Scientist: A tryptophan stands out on one strand of the site on this target, an SCP domain-containing protein from carrot, Daucus carota subsp. sativus. The binder is a 67-residue minibinder.

Target: MARLHLLSLSLIVLSISYSSLSQGPPRPQLRANAQAFLDAHNNARAKVGVLPLKWSAILESNTSLVFQNQSGLRSCSFAKLSGTTYGVNLIWTTGPLVSPQEAVTSWVAANKYYNFAHNSCLSGQQCGGYTQVVWNESLELGCAQGLCADSALTICIYNPPGNTVGEKPY

Starting binder: MKMILRITFAHVPADKFFPVMEIVFELPDDLLKAAGNPEKQEAAIDKFKEKLREEGAEVKDVELTNE

Folding the sequences together gives this model.
Amino acid sequence: MARLHLLSLSLIVLSISYSSLSQGPPRPQLRANAQAFLDAHNNARAKVGVLPLKWSAILESNTSLVFQNQSGLRSCSFAKLSGTTYGVNLIWTTGPLVSPQEAVTSWVAANKYYNFAHNSCLSGQQCGGYTQVVWNESLELGCAQGLCADSALTICIYNPPGNTVGEKPY
Amino acid sequence: MKMILRITFAHVPADKFFPVMEIVFELPDDLLKAAGNPEKQEAAIDKFKEKLREEGAEVKDVELTNE
């Protein structure tokens, strides 16, 4: 009785402490676009059993630099982004911006062509946008969008990078 | 007519660190002019991939679609 009671109290205290740590102050609310990018990624990741990404203000800031100094001058033709440090998914379109949900859906749509057993993509198709979205070892996400004259650019970057040659996404 | 260009990068494991983030992205006129011609699109995509690779971007996929 006393030992079980002490163990119960210890478990309750550990649970309360764990719950308090895991339920600490609410995080600042993301902007609607950031939350939409994050939710759409994490919906796709959940379907294959990989952990959710966390939004990174640092990655968002690095991505949005593409638009602040050059693309805001009437063109998305010139963006400088090193592709060696982060994973990158990019959509350029004529006309208006795609929504965050449309962008992620466009990348995830390739899941129907992806063969996980062989880590291969159906001949003539492209699966790299999908495999990056669900890349298990990627932990952080940051995205930005920009309008140009008659076109729009959407970029998401991932840290650590996914699509490592020869590796499966999960 | 709506054109959609999707680009995804590959990662080649490197021994280098450097979180330098700079990508050169230039919309290739050859690729845009090839819209609607599959053979010209394939050649233009290959040329675009090689240009990105020469600039240090390892590319996994480039896809151009139109409506």
């Amino acid at each position: 009785m006393a030992r079980l009671h002490l163990l119960s109290l210890s478990l309750i205290v550990l649970s309360i402490s764990y719950s308090s740590l895991s339920q600490g102050p609410p995080r600042p609310q993301l902007r609607a676009n950031a939350q939409a990018f994050l939710d759409a990624h994490n919906n796709a990741r959940a379907k294959v059993g990989v952990l959710p990404l966390k939004w990174s203000a640092i990655l968002e800031s690095n991505t949005s630099l593409v638009f602040q100094n050059q693309s805001g001058l009437r063109s998305c033709s010139f963006a400088k982004l090193s592709g060696t440090t982060y994973g990158v998914n990019l959509i350029w379109t004529t006309g208006p911006l795609v929504s965050p949900q449309e962008a992620v859906t466009s990348w995830v749509a390739a899941n129907k062509y992806y063969n996980f057993a062989h880590n291969s993509c159906l001949s003539g198709q492209q699966c790299g946008g999908y495999t990056q979205v669900v890349w298990n070892e990627s932990l952080e996400l940051g995205c930005a969008q920009g309008l140009c004259a008659d076109s729009a650019l959407t970029i998401c970057i991932y840290n650590p990078p996914g699509n490592t040659v020869g590796e499966k996404p999960y | 007519m709506k054109m959609i260009l999707r680009i995804t990068f590959a990662h080649v494991p490197a021994d280098k660190f450097f979180p330098v983030m700079e990508i050169v992205f230039e919309l290739p006129d050859d690729l845009l002019k090839a819209a609607g011609n599959p053979e010209k699109q394939e050649a233009a995509i290959d040329k675009f991939k090689e240009k990105l690779r020469e600039e240090g971007a390892e590319v996994k996929d480039v896809e151009l679609t139109n409506e």

How do the two meet?

Colleague: The binder's first strand pairs with the target strand carrying that tryptophan, Trp92, and its first helix lies alongside. None of these binders has been made or assayed, so all structures and effects on binding are predictions.

Scientist: What does the replacement Leu5→Asn do in that first strand?

Colleague: It ranks far worse. Leu5 makes a backbone hydrogen bond with the target's Trp92 and rests against it, whereas the Asn variant has no reliably predicted placement. A polar amide probably cannot supply the hydrophobic cover that supports this pairing.

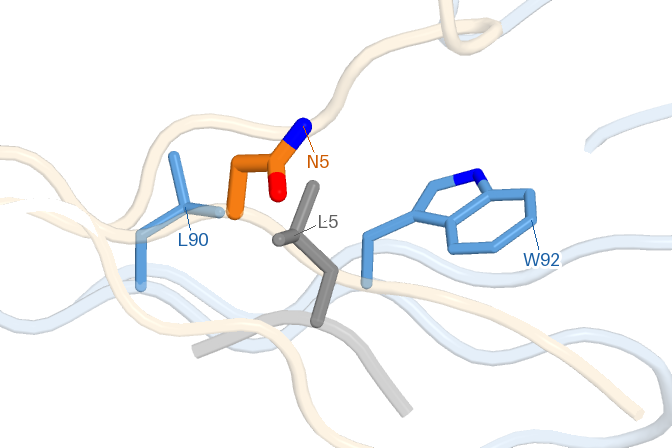
Leu5→Asn laid onto the earlier pose near Leu90 and Trp92, with the old side chain gray, the new one orange and target residues blue. Throughout, dashed lines are the polar contacts of just the one model drawn; the text goes by what most predictions agree on, which may be fewer bonds.

Scientist: And Phe18→Leu, in the first helix?

Colleague: The predicted effect is neutral. Phe18 hydrogen-bonds to the target's Thr85 through its backbone, while Leu has no consistent contact, and binder Met3 loses touch with Trp92. The ring seems dispensable, but the starting design remains the parent sequence.

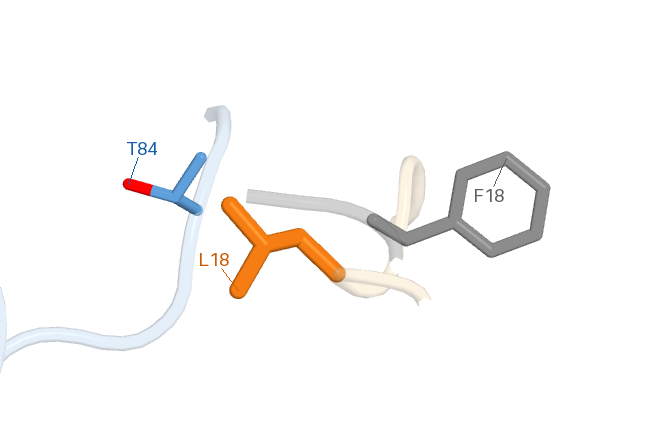
Phe18→Leu near the target's Thr84, with the old binder laid onto the new pose.

Scientist: How about Glu26→Phe, in the loop after that helix?

Colleague: Computed binding goes up sharply. Glu26 lies against the target's Phe78, yet the new ring only grazes Ser77. The whole pose shifts, and binder Pro28 takes over from Leu27 against Trp92. The gain may come from that repositioning, since the ring's own contact hardly explains it. This becomes the parent sequence.

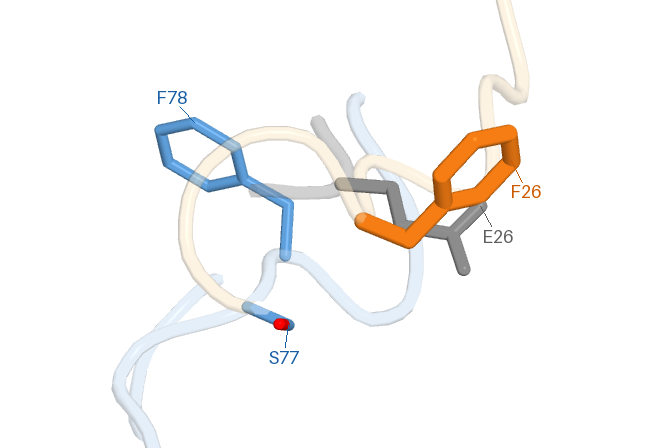
Glu26→Phe beside the target's Ser77 and Phe78.

Scientist: What happens with His11→Lys, in the first strand?

Colleague: It ranks better and is carried forward. His11 contacts the target's Pro161 and Thr164 and makes backbone hydrogen bonds with Asn163 and Val165. Lys lies against Thr85 instead. Binder Ala14 gains Leu81 and Ser82, and Met21 gains Phe78, though Leu32 leaves Trp92. The flexible side chain may let the first helix settle closer.

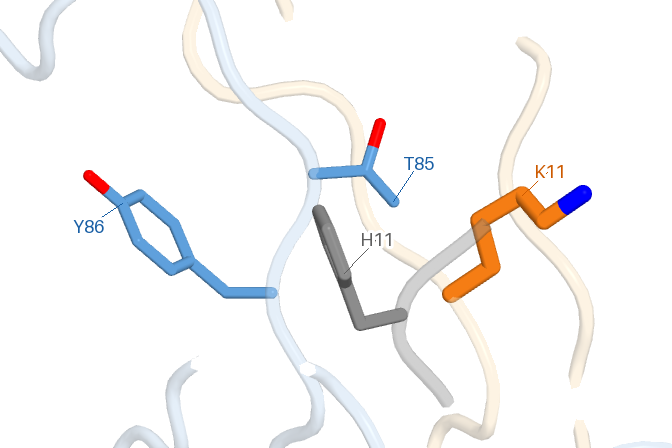
His11→Lys near the target's Thr85 and Tyr86, with the old binder laid onto the new pose.

Scientist: Does Met1→Asn, at the binder's tip, matter?

Colleague: Computed binding holds steady. Either residue just brushes the target's Thr94, which suggests little depends on this side chain. Binder Phe25 gains contact with Phe78, but the parent sequence stays.

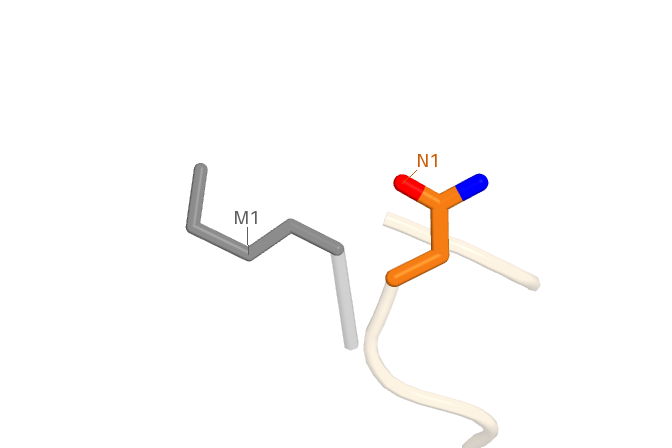
Met1→Asn, with no target residue near enough to be drawn.

Scientist: What about Glu63→Asp, in the second strand?

Colleague: That trial ranks about level with the parent sequence. The shorter acid keeps the charge and still lies against the target's Gln126, so the extra reach seems unnecessary. Binder Phe25 again picks up Phe78. Glu stays.

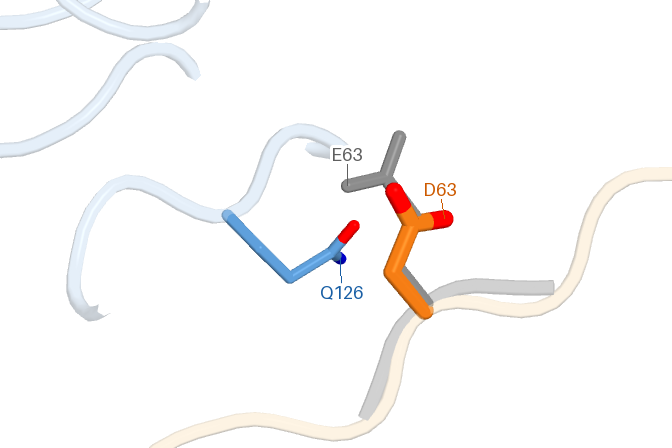
Glu63→Asp next to the target's Gln126.

Scientist: And Pro13→Glu, where the first strand ends?

Colleague: The predicted effect is strongly negative. Pro13 only skims the target's Thr84 and Thr85, yet with Glu the complex has no dependable pose. Such light contacts do not explain the loss. Proline's restricted backbone may set up the turn into the helix.

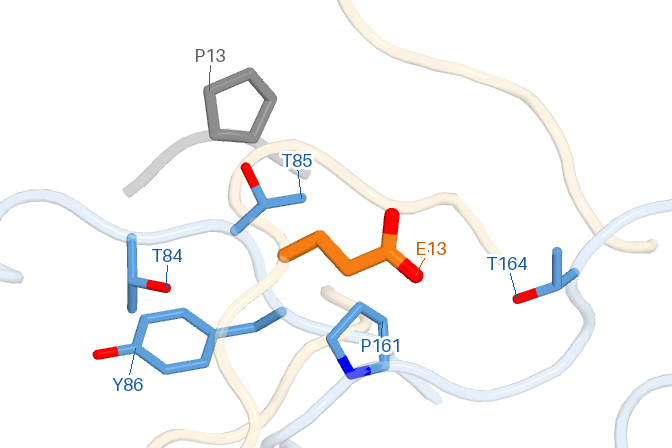
Pro13→Glu laid onto the earlier pose, near the target's Thr84, Thr85, Tyr86, Pro161 and Thr164.

Scientist: Back at binder position 11, how does Lys11→Arg fare?

Colleague: It ranks much the same. Arg keeps the contact with the target's Thr85, adds Pro161, and hydrogen-bonds to Thr164 and the backbone of Gly162. Those bonds may only repay the cost of shedding water and fixing a long side chain in place. Lys is retained.

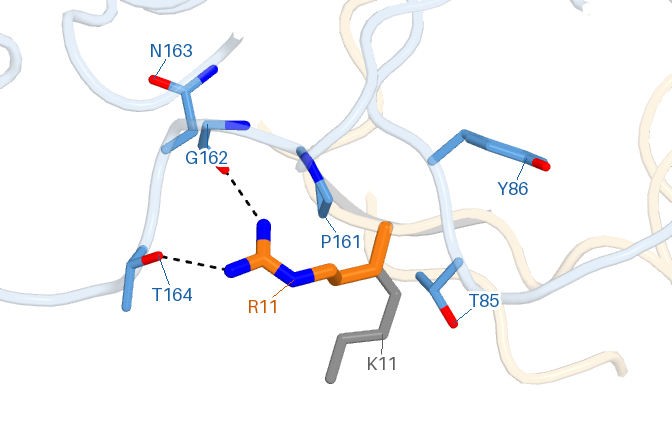
Lys11→Arg among the target's Thr85, Pro161, Gly162 and Thr164.

Scientist: What does Val24→Leu do in the first helix?

Colleague: Computed binding is essentially unchanged. Both side chains meet the target's Leu90, while binder Ile7 loses its side-chain contact there. The larger residue may simply redistribute the hydrophobic packing, and Val stays.

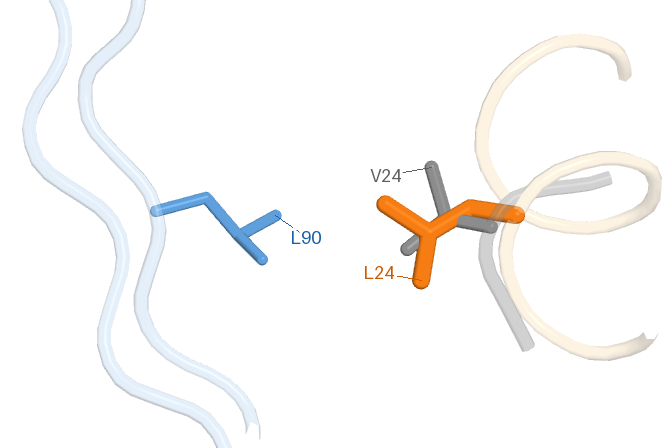
Val24→Leu against the target's Leu90.

Scientist: And Leu27→Pro, in the loop that follows?

Colleague: The predicted effect is positive, making this the new parent sequence. Leu27 has no lasting target contact, whereas Pro sits against Trp92. Binder Leu32 returns to Trp92 and Lys11 reaches Pro161, although Met3 and Pro28 leave Trp92 and Ala14 leaves Tyr86. Proline rings pack well on aromatic faces, and this one may also stiffen the loop.

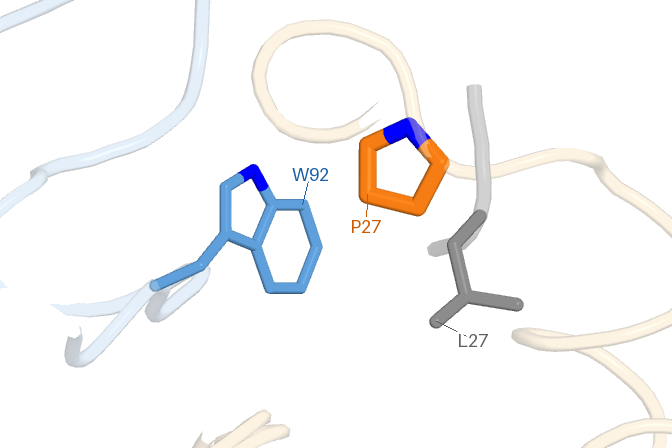
Leu27→Pro beside the target's Trp92.

Scientist: How does Met3→Lys compare, early in the first strand?

Colleague: It ranks neither better nor worse. Lys gives up the side-chain contact with the target's Thr94 but keeps the backbone hydrogen bonds to Thr93 and Thr94. The backbone seems to do the work here. Met remains.

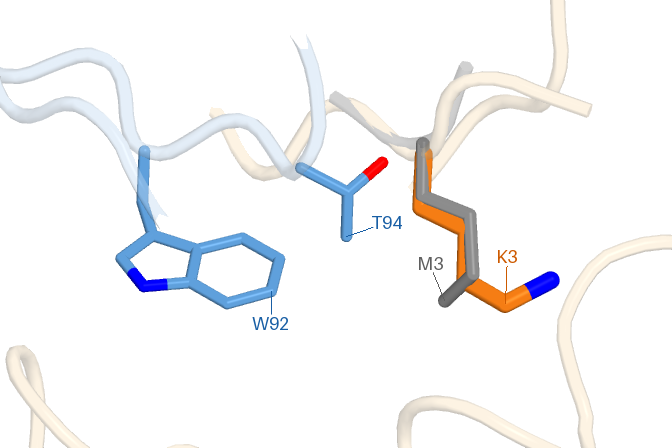
Met3→Lys near the target's Trp92 and Thr94.

Scientist: What comes of Val24→Trp?

Colleague: Computed binding goes down, so it is not kept. Trp contacts the target's Leu90 just as Val does, and binder Lys2 loses Gly95. Since Leu is tolerated, the likely problem is that the bulky indole crowds this spot.

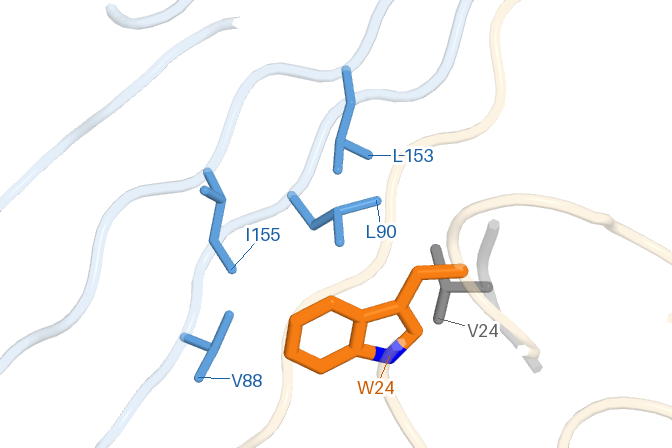
Val24→Trp near the target's Val88, Leu90, Leu153 and Ile155.

Scientist: And Glu63→Pro, in the second strand?

Colleague: This ranks far worse. Glu63 has only a glancing contact with the target's Gln126 in the current parent sequence, but with Pro no trustworthy pose emerges. Asp is tolerated, which points to the backbone: proline lacks an amide hydrogen and probably disrupts the binder's own sheet.

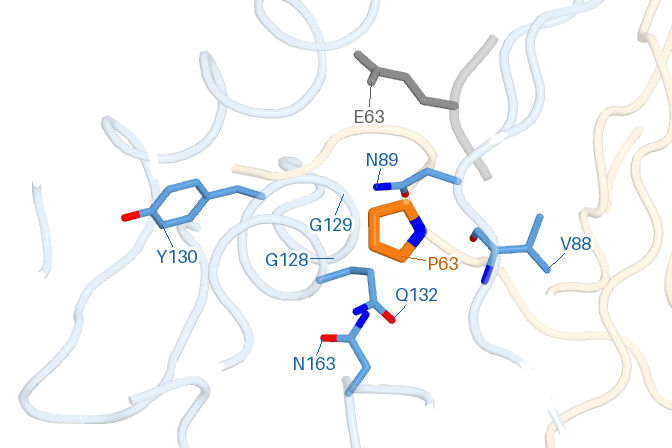
Glu63→Pro laid onto the earlier pose, with target residues including Asn89, Gly128, Gly129 and Asn163.

Scientist: What about Val24→Ile?

Colleague: The predicted effect is negligible, and Val stays. Ile keeps the contact with the target's Leu90, and binder Ala14 gains Gly83. Val, Leu and Ile all appear to fit where Trp does not.

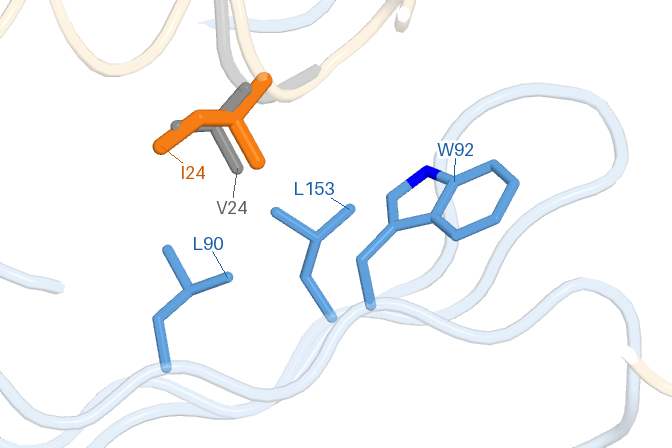
Val24→Ile near the target's Leu90, Trp92 and Leu153.

Scientist: How does Phe18→Lys turn out?

Colleague: Computed binding hardly moves. In the parent sequence, Phe18 now rests on the target's Ser77 and Phe78, while Lys only brushes Phe78. As with Leu earlier, removing the ring costs little, suggesting a peripheral position. Phe is left in place.

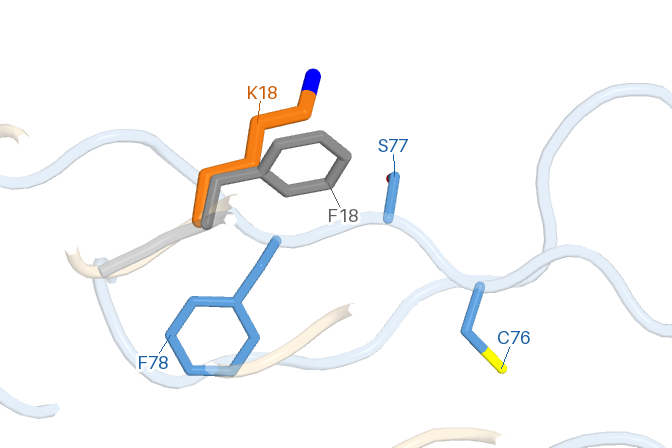
Phe18→Lys beside the target's Cys76, Ser77 and Phe78.

Scientist: And Met21→Phe, a turn along the same helix?

Colleague: The two rank about equally. Phe keeps Met's contacts with the target's Phe78 and Leu90 and adds Val88, while binder Ala14 and Phe17 gain Tyr86. Met probably covers this hydrophobic patch well enough already, and it stays.

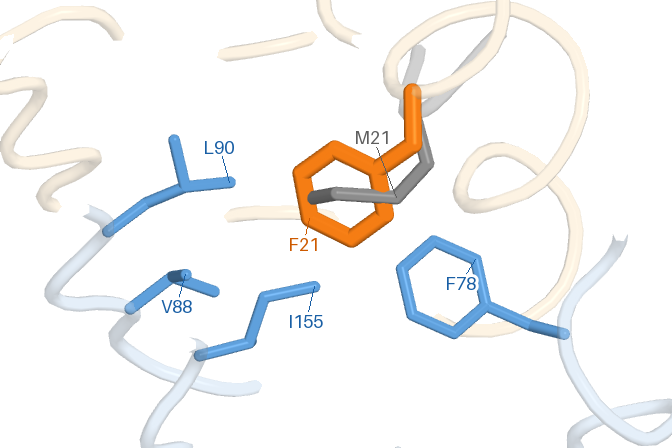
Met21→Phe among the target's Phe78, Val88, Leu90 and Ile155.

Scientist: What does Phe25→Leu do, another turn along?

Colleague: Its predicted effect is close to nil. Phe25 contacts the target's Val66, Cys76, Phe78, Cys148 and Leu153. Leu loses Val66 and Leu153 but keeps the others, and binder Ala14 gains Gly83. A smaller hydrophobic residue seems sufficient, though the replacement is not adopted.

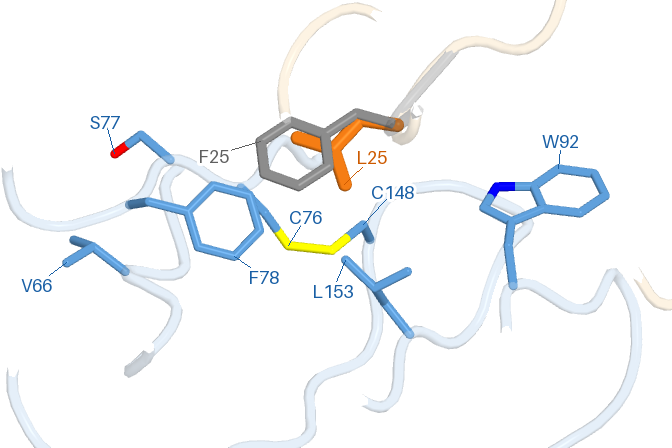
Phe25→Leu among the target's Val66, Cys76, Phe78, Cys148 and Leu153.

Scientist: Which design is best overall?

Colleague: The one combining Glu26→Phe, His11→Lys and Leu27→Pro. It ranks far better than the start, and its interface is predicted with confidence.

Final binder: MKMILRITFAKVPADKFFPVMEIVFFPPDDLLKAAGNPEKQEAAIDKFKEKLREEGAEVKDVELTNE

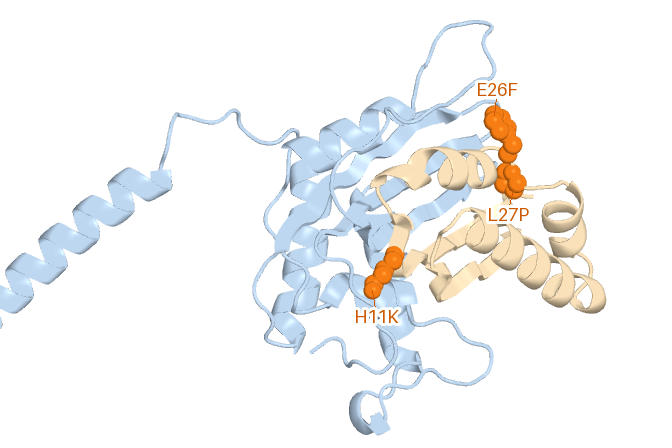
The final complex, with the target pale blue, the binder pale orange and the side chains that differ from the start as orange spheres.

Scientist: So what does this target want from a binder?

Colleague: The predictions favor a strand paired along the target's Tyr86, Val88, Leu90, Trp92 and Thr94, through the backbones of binder residues 12, 9, 7, 5 and 3. They favor nonpolar cover for Trp92, supplied by Leu5, Pro27 and Leu32. Beside the strand, a hydrophobic helix face covers the patch around the target's Phe78 and Leu90, with Met or Phe at binder position 21, Val, Leu or Ile at 24, and Phe or Leu at 25. Binder Arg6, Thr8 and Asp61 add hydrogen bonds, though no trial probes them.

Phe is favored over Glu at 26, apparently through the pose, and a long basic residue suits 11. Positions 1, 3 and 18 look permissive. The predictions argue against Asn at 5, a side chain as bulky as Trp at 24, Glu in place of Pro13, and proline in the strand at 63. Even a residue that scarcely meets the target may hold the binder in the shape it needs.